# A nanobody against the aromatic and acidic surface of RimM

This site on the 16S rRNA processing protein RimM from Anaerococcus posed a mixed chemical problem. Aromatic rings, which favor close nonpolar cover, lay beside carboxylates and loop backbone groups, which are costly to bury without a polar partner. A nanobody had to accommodate both on one face.

The target sequence was: MENKLVELLDKESSFAYGFLLYEDYEKILINNLDDQGRFDGYTLISKDLVQINEKSDFLKKLKIYNEYWKSISIGKSDSEVFKNEPDFYNIIKYAKDNRKIINIGKNLDYYELICGYVKEIGDNFAIIDAVDQNSGEIYDEFEIDIKKIKYIEVESIDNILLDFVNKQ

The starting nanobody was: QVQLQESGGGLVQAGGSLRLSCAASGTLEDLFAIGWYRQAPGKERELVAGITNEGDTKYADSVKSRFTISRDNAKNTVYLQMNSLKPEDTAVYYCAAFKGRIHFTQYWGQGTQVTVSS

Predicted starting complex, target first:
């Protein structure tokens, strides 16, 4: 059984696309694809921020691209990692425990999104060491209210590579 | 990767004006938006103004009517015109670029100091 491929729209504009891994009344989890059909991490997002589109010629092309990459063993999805009722707290904790760079926000306003490491997590808050994606340097520290978070992305190729460089 | 270079900071008396420039270089064809932020000592970095590649603007309430953001697409440069400056505007000002509509990606400049004396 194959997960369906979806596109998430922010005000009629494509925001993300990938295989739908989980959906409830409040949120969805997708296994992202990049625009060449390679696996590109995971997004958990509140349904009130996006519209779900399941049909387009673009999605059909991406599925074929993804099948090609799988056929030559390029790119691997651990889709089982978040299968059991994902929530924002659990993904933040996963990122802290595994020292993964995340993108996180209370909305999709580009000016308010934070990219960084999880320094600390409590029951209702997290401390994020914000990272410049050019240099990899931590430039600020933000405290966030986990109950207000509506978007998180983890294990994007760009952020995996940024973390790899930082740890050299 | 996107390289950003801020310029135009300095010392100015209250009531004065400064114009900041943020020149973007590198592989720039896909910049979606550019924002100006500021950070005073002991404070979180905060948005001052932003502009998208389609010209849509956003301003912090504290700077509305005094600051104007603009974009010169030919030079791939974003400007922040700061008028009626107050001592409270004293901070390091940073530009940030946002690349791509799919997956959040952000890049920062090195910052330029603005000091407003009373």
């Amino acid at each position: 059984m194959e997960n369906k491929l979806v596109e998430l729209l922010d005000k009629e504009s494509s925001f993300a696309y990938g295989f739908l891994l989980y959906e409830d009344y409040e949120k969805i989890l997708i296994n992202n694809l990049d625009d060449q059909g390679r696996f590109d991490g995971y997004t958990l997002i509140s349904k009130d921020l996006v519209q779900i589109n399941e049909k387009s010629d673009f999605l059909k092309k991406l599925k074929i691209y993804n099948e090609y990459w799988k056929s030559i063993s390029i790119g691997k999805s651990d889709s089982e990692v978040f299968k059991n009722e994902p929530d924002f707290y659990n993904i933040i904790k996963y990122a802290k425990d595994n020292r993964k760079i995340i993108n996180i926000g209370k909305n999709l306003d580009y000016y308010e999104l934070i990219c960084g490491y999880v320094k600390e997590i409590g029951d209702n808050f997290a401390i994020i060491d914000a990272v410049d994606q050019n240099s990899g340097e931590i430039y600020d520290e933000f405290e966030i209210d986990i109950k207000k978070i509506k978007y998180i992305e983890v294990e994007s190729i760009d952020n995996i590579l940024l973390d790899f460089v930082n740890k050299q | 990767q996107v390289q950003l270079q801020e310029s135009g900071g300095g010392l100015v008396q209250a009531g004065g004006s400064l114009r900041l420039s943020c020149a973007a270089s590198g592989t720039l064809e896909d910049l979606f938006a550019i924002g100006w932020y500021r950070q005073a000592p002991g404070k979180e970095r905060e948005l001052v103004a932003g502009i998208t590649n389609e010209g849509d603007t956003k301003y912090a309430d504290s700077v509305k009517s005094r600051f104007t953001i603009s974009r010169d697409n030919a030079k791939n440069t974003v400007y922040l015109q700061m008028n009626s400056l107050k001592p409270e505007d004293t901070a390091v000002y940073y530009c940030a670029a946002f690349k791509g509509r799919i997956h959040f990606t952000q890049y920062w400049g090195q910052g330029t100091q603005v000091t407003v004396s009373s």

None of these binders was made or assayed, and all structures and binding effects were computed. Residues are numbered sequentially along each chain, not by an antibody convention.

In the starting model, CDR1, CDR2, part of CDR3 and nearby framework residues gathered around target Y110 and Y111. CDR3 also reached a strand surface bearing target F15, Y17, D40 and E153, and ran alongside target Q133 and N134.

## CDR3 and the target's tyrosine loop

The first variant carried Q106R in CDR3, where the glutamine had hydrogen-bonded to target Q133 through its backbone. Predicted affinity increased, and this became the best design so far. The arginine kept a backbone bond to Q133 and added hydrogen bonds to target Y139 and the backbone of target Y111 and L113. Its length and multiple donor groups probably let it bridge these parts of the site.

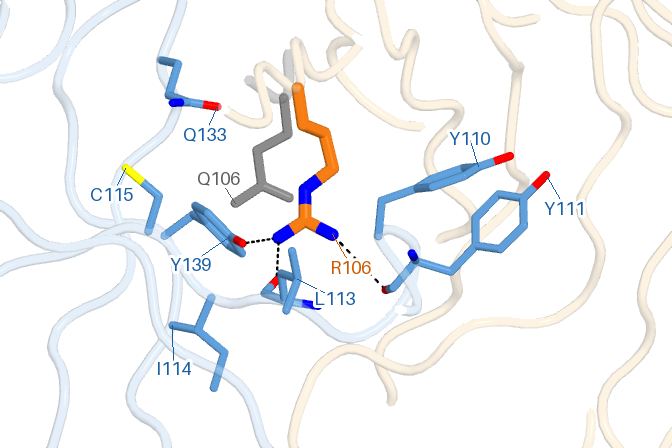
Q106R is shown with the old side chain in gray, the new one in orange, and target Y110, Y111, L113, Q133 and Y139 in blue. Only one of the repeated predictions is pictured each time, with dashes for its possible hydrogen bonds; only those that persist from model to model count as bonds in the text.

F98A removed a CDR3 ring that had rested against target Y110 and Y111. The variant was a poorer predicted binder, so F98 stayed. Alanine made no lasting target contact, and binder R106 lost its bond to target Y139. New contacts elsewhere in CDR3 apparently did not compensate for the missing aromatic packing.

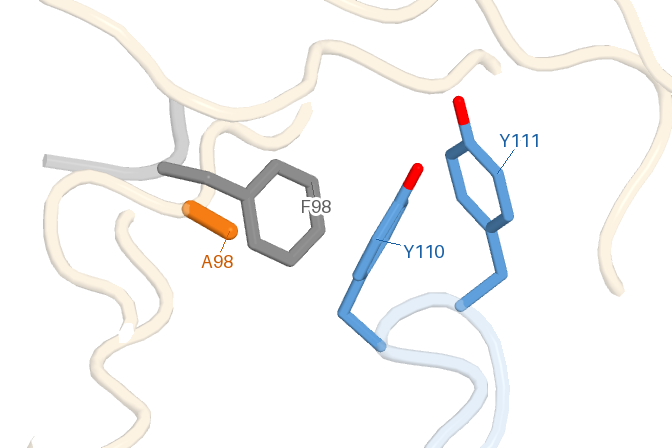
F98A is shown beside target Y110 and Y111.

A33V in CDR1 came together with G50D in CDR2. The alanine had lain against target Y110 and Y111, while the glycine only grazed Y111. Predicted affinity decreased sharply, and neither replacement was kept. The complex could not be modelled reliably, leaving no new contacts to interpret. Crowding of the tyrosines or burial of a charge was plausible, but the two effects were not separated.

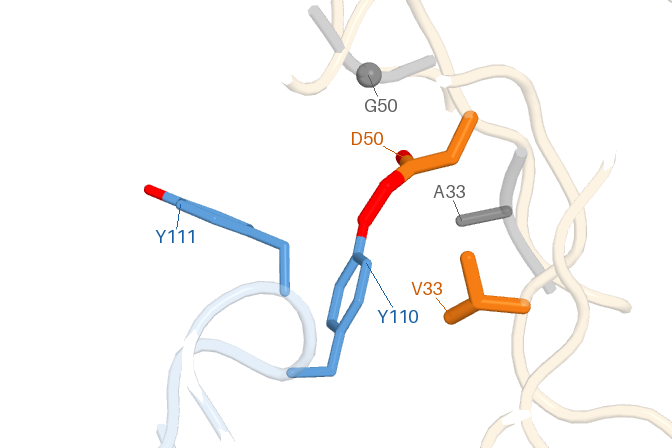
A33V and G50D are shown with target Y110 and Y111.

T105D replaced a CDR3 threonine that had only brushed target Q133 and D158. Predicted affinity was essentially unchanged, and threonine was retained. The aspartate sat near the like charge of D158, but any repulsion seemed small or offset.

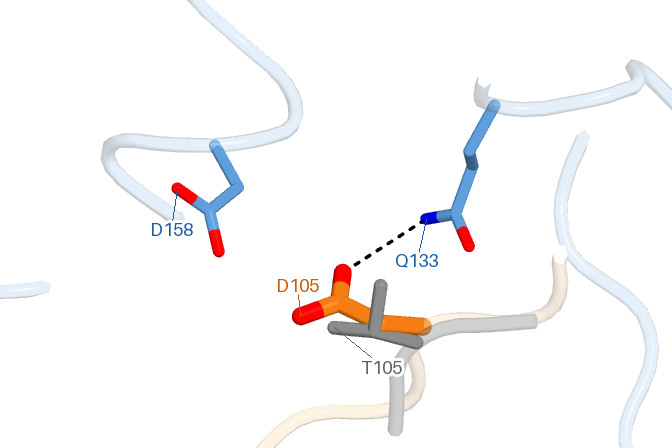
T105D is shown near target Q133 and D158.

## CDR1, CDR2 and CDR3 around target Y110 and Y111

The next variant combined F32L and F104P. Binder F32 had leaned on target Y110, while binder F104 had contacted target N103, Y110, L113 and C115 and made a backbone hydrogen bond to target Q133. This was a better predicted binder, and both replacements were carried forward.

Leucine and proline each touched target Y110, and binder T105 settled against target Q133, but the other contacts of F104 disappeared, as did the bond from binder H103 to target D40. The contacts therefore did not explain the gain. Proline may have stiffened CDR3 in a suitable shape, although neither replacement was tried alone.

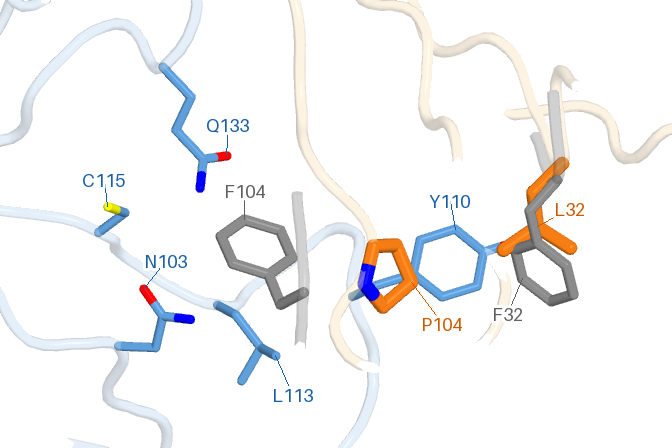
F104P and F32L are shown with target N103, Y110, L113, C115 and Q133.

L32W, T52W and T105N altered all three CDRs. The leucine had contacted target Y110, binder T52 had lightly touched target Y110 and Y111, and binder T105 had rested on target Q133. The result was a far poorer predicted binder and was dropped. No dependable binding arrangement emerged. The bulky indoles may have overfilled the space around the tyrosines, though the asparagine could also have contributed.

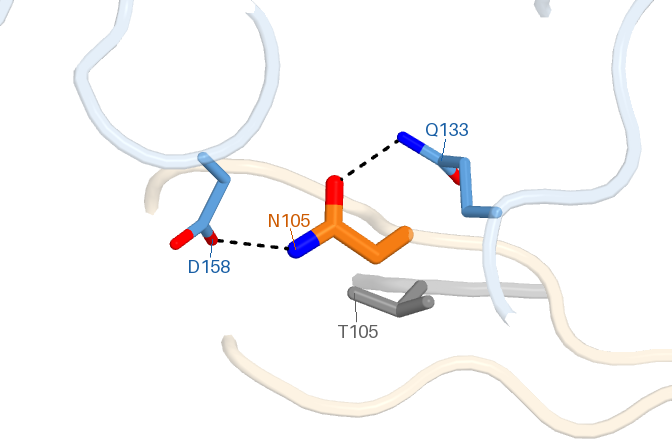
T105N is shown with target Q133 and D158.

Another variant joined L32I, F98Y and R106S. Binder L32 had met target Y110, binder F98 had met target Y110 and Y111, and binder R106 had hydrogen-bonded to target Y111, L113, Q133 and Y139. Predicted affinity decreased greatly, leaving the best design so far in place. Isoleucine and tyrosine preserved the ring contacts, whereas serine held only a backbone bond to Q133. Losing the arginine's reach may have mattered, but so may the altered fit at the other two positions.

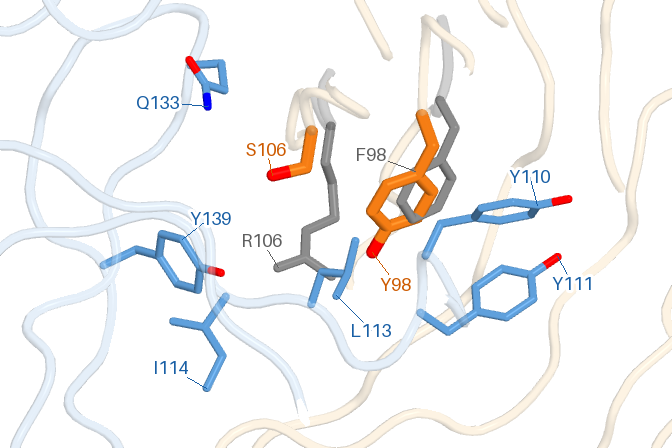
R106S and F98Y are shown with target Y110, Y111, L113, Q133 and Y139.

A33I, on its own, enlarged the CDR1 alanine lying against target Y110 and Y111. It gave a much poorer predicted binder and was not kept. Isoleucine touched the same tyrosines, so a change of partners could not account for the result. The likeliest reading was that this space suited a methyl group and took anything larger only with strain.

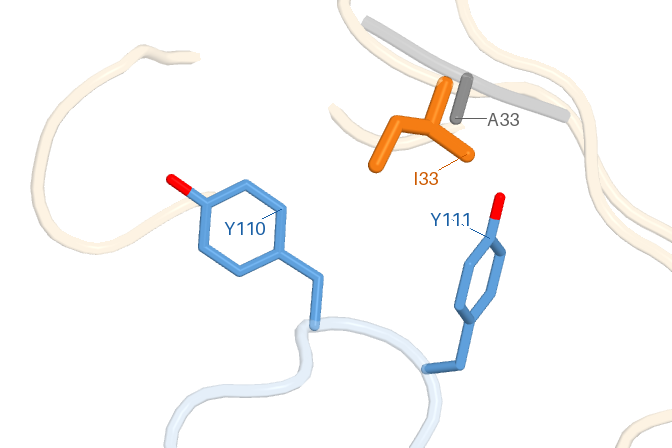
A33I is shown beside target Y110 and Y111.

G50F put a ring on the CDR2 glycine that had skimmed target Y111. Predicted affinity decreased, and glycine stayed. Phenylalanine did lie against Y111, but that tyrosine lost its contact with binder A33 and its hydrogen bond to the backbone of binder I51. The ring probably displaced it from a more favorable seat, illustrating how an added contact can cost existing ones.

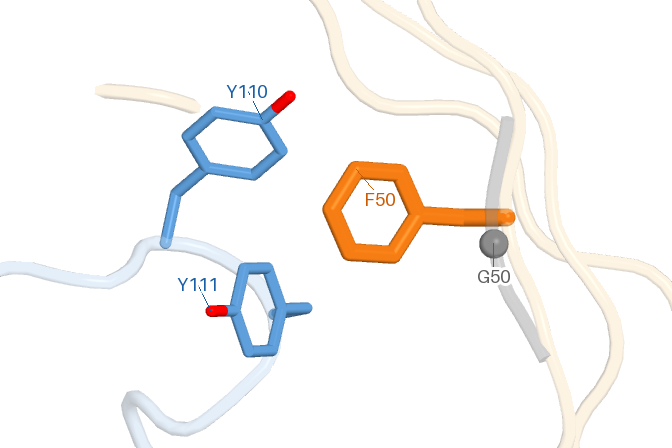
G50F is shown with target Y110 and Y111.

I34V was then paired with R106Q. Binder I34 had made only marginal contact with target Y111, while the arginine had bonded to target Y111, L113, Q133 and Y139. The pair made a poorer predicted binder and was set aside. Valine remained marginal, and glutamine bonded to L113 and Q133 but not to Y111 or Y139. Those lost bonds were a possible cause, consistent with the first variant, although the valine's effect was not isolated.

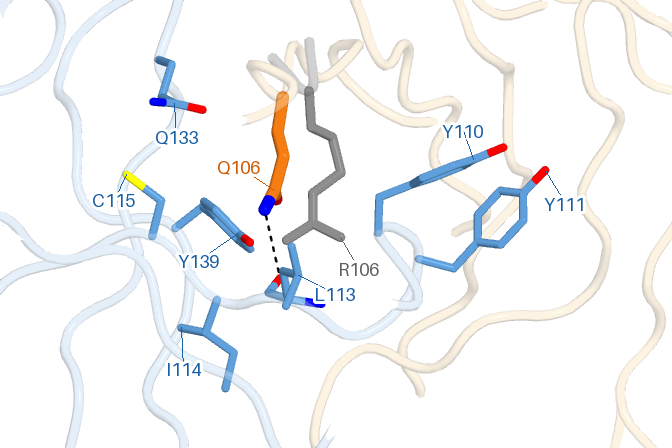
R106Q is shown with target Y110, Y111, L113, Q133 and Y139.

## CDR3 and the target's strand surface

I34V appeared again, now with K58R and H103R. Binder I34 had grazed target Y111, and binder K58 had touched that ring while forming salt bridges with target D109 and E112. Binder H103 had lain against target E153 and hydrogen-bonded to it. Predicted affinity increased, and all three replacements entered the best design so far.

Binder V34 and R58 kept their predecessors' contacts. Binder R103 formed salt bridges with target D40 and E153, lay along target F15, A16 and N32, and hydrogen-bonded to the backbone of target F15 and L33. A long cation spanning these carboxylates was an attractive explanation, but no variant separated it from its companions.

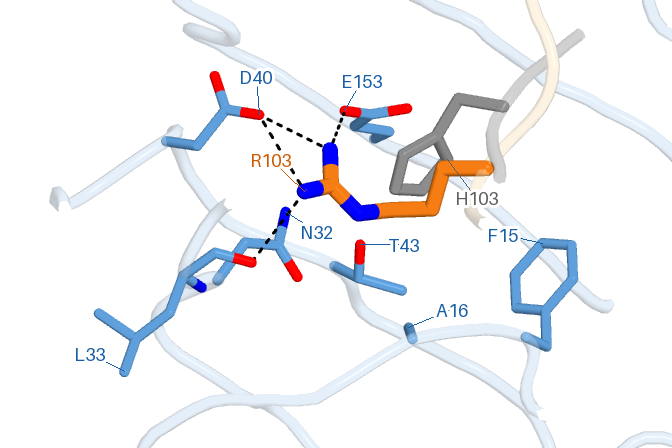
H103R is shown with target F15, A16, N32, L33, D40 and E153.

T105K replaced the threonine resting on target Q133. The variant was a better predicted binder and was adopted. Lysine kept that contact and added a salt bridge to target E153, which probably supplied the gain. Since aspartate had been about neutral here in an earlier background, the benefit seemed to depend on reach as well as charge.

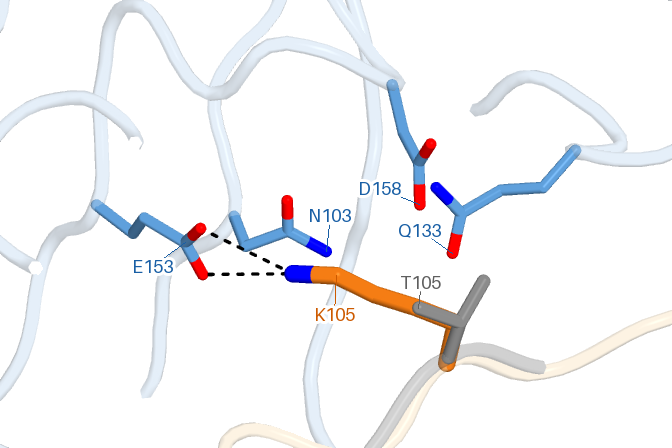
T105K is shown with target N103, Q133, E153 and D158.

P104L exchanged the CDR3 proline that had contacted target Y110. A large decrease in predicted affinity followed, and proline was retained. Leucine still met Y110, but binder I102 lost contact with target S14, and binder R103 lost its backbone bond to target F15. This suggested that proline's constrained backbone served mainly to position its neighbors.

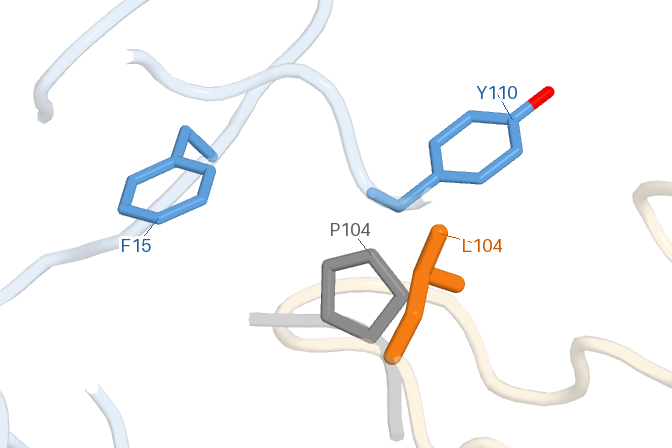
P104L is shown with target F15 and Y110.

I102V was combined with R106Q. Binder I102 had covered target S14, F15 and Y17, and the arginine had held its bonds to target Y111, L113, Q133 and Y139. Predicted affinity stayed about level, so the best design so far stood.

Valine kept the same partners. Glutamine again lacked the bonds to target Y111 and Y139, but now also nestled against Q133, while the salt bridge of binder K105 moved from target E153 to D158. The advantage of arginine at position 106 thus appeared to depend on context, unless the valine offset its loss.

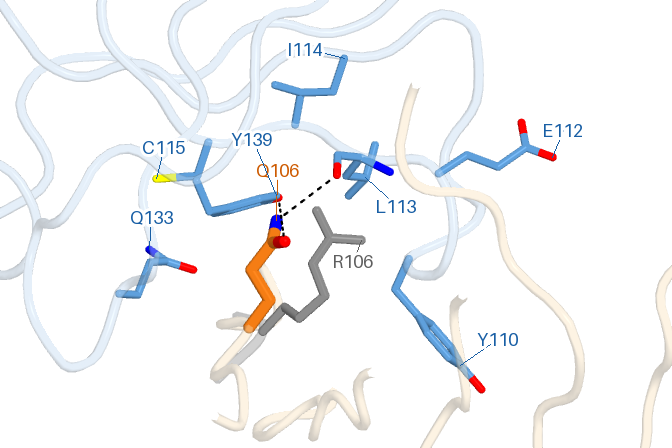
R106Q is shown with target Y110, E112, L113, Q133 and Y139.

I102F, R103T and K105L were introduced together. Binder I102 had contacted target S14, F15 and Y17. Binder R103 had bridged target D40 and E153 and engaged target F15, A16, N32 and L33, while binder K105 had met target Q133 and E153. This was a far poorer predicted binder and was discarded.

Phenylalanine kept the isoleucine's partners, threonine touched target N103 and bonded to target Y151, and leucine lay against target Q133 and D158. The loss of the salt bridges was the likely cost, though it could not be assigned to any single replacement.

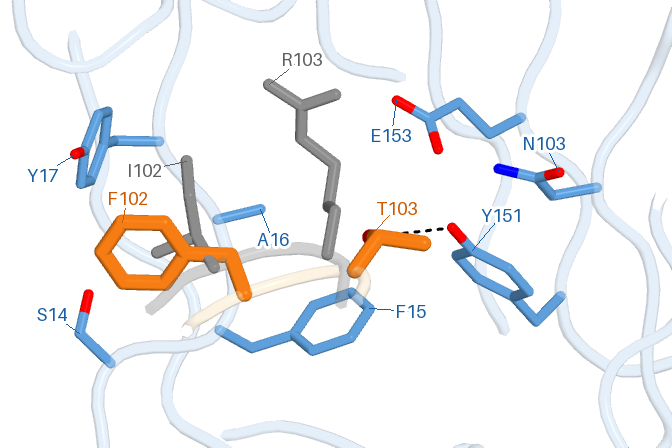
R103T and I102F are shown with target S14, F15, Y17, N103, Y151 and E153.

## CDR1 at the tyrosines and CDR3 at target F15

A33L was paired with I102V. The alanine had sat against target Y110 and Y111, and the isoleucine against target S14, F15 and Y17. Predicted affinity decreased steeply, and neither was carried forward. Both new residues kept those partners, but binder K105 lost its salt bridge to target E153, and binder W108 lost its backbone bond to target D132. Because I102V had appeared in a neutral variant and every enlargement of binder A33 had accompanied a large loss, crowding by leucine was the more probable cause.

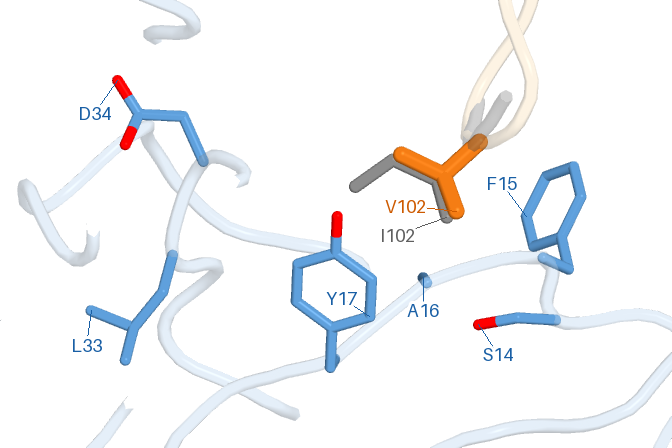
I102V is shown with target S14, F15, A16 and Y17.

## The whole interface

The best design overall carried F32L, I34V, K58R, H103R, F104P, T105K and Q106R. It was a far better predicted binder than the starting nanobody, and its interface was modelled with confidence.

Its sequence was: QVQLQESGGGLVQAGGSLRLSCAASGTLEDLLAVGWYRQAPGKERELVAGITNEGDTRYADSVKSRFTISRDNAKNTVYLQMNSLKPEDTAVYYCAAFKGRIRPKRYWGQGTQVTVSS

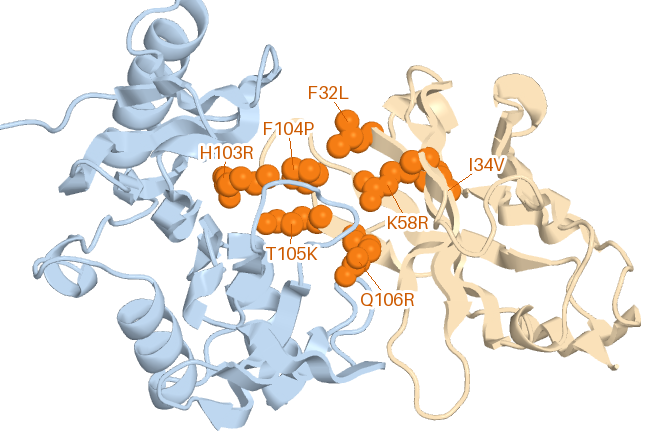
The final complex is shown with the target in pale blue, the binder in pale orange, and the side chains that differ from the start as orange spheres.

Around target Y110 and Y111, the predictions favored a close fit, with an aromatic ring at binder position 98, alanine at 33 and glycine at 50. Binder L32, Y37, L47 and the backbone of I51 completed that seat, and a cation at 58 paired with target D109 and E112. Framework residues R45 and W108 of the binder covered target Y139.

Along CDR3, the predictions favored an aliphatic residue at 102 against target F15 and Y17, proline at 104, and lysine at 105 within reach of target E153. Arginine at 103, bridging target D40 and E153, belonged to the favored combination but was never examined alone. Arginine at 106 was favored too, though not clearly in every background. The changes to avoid, by these predictions, were enlarging binder positions 33 or 50, removing the ring at 98, exchanging the proline for leucine, and stripping the positive charges from 103 and 105 together.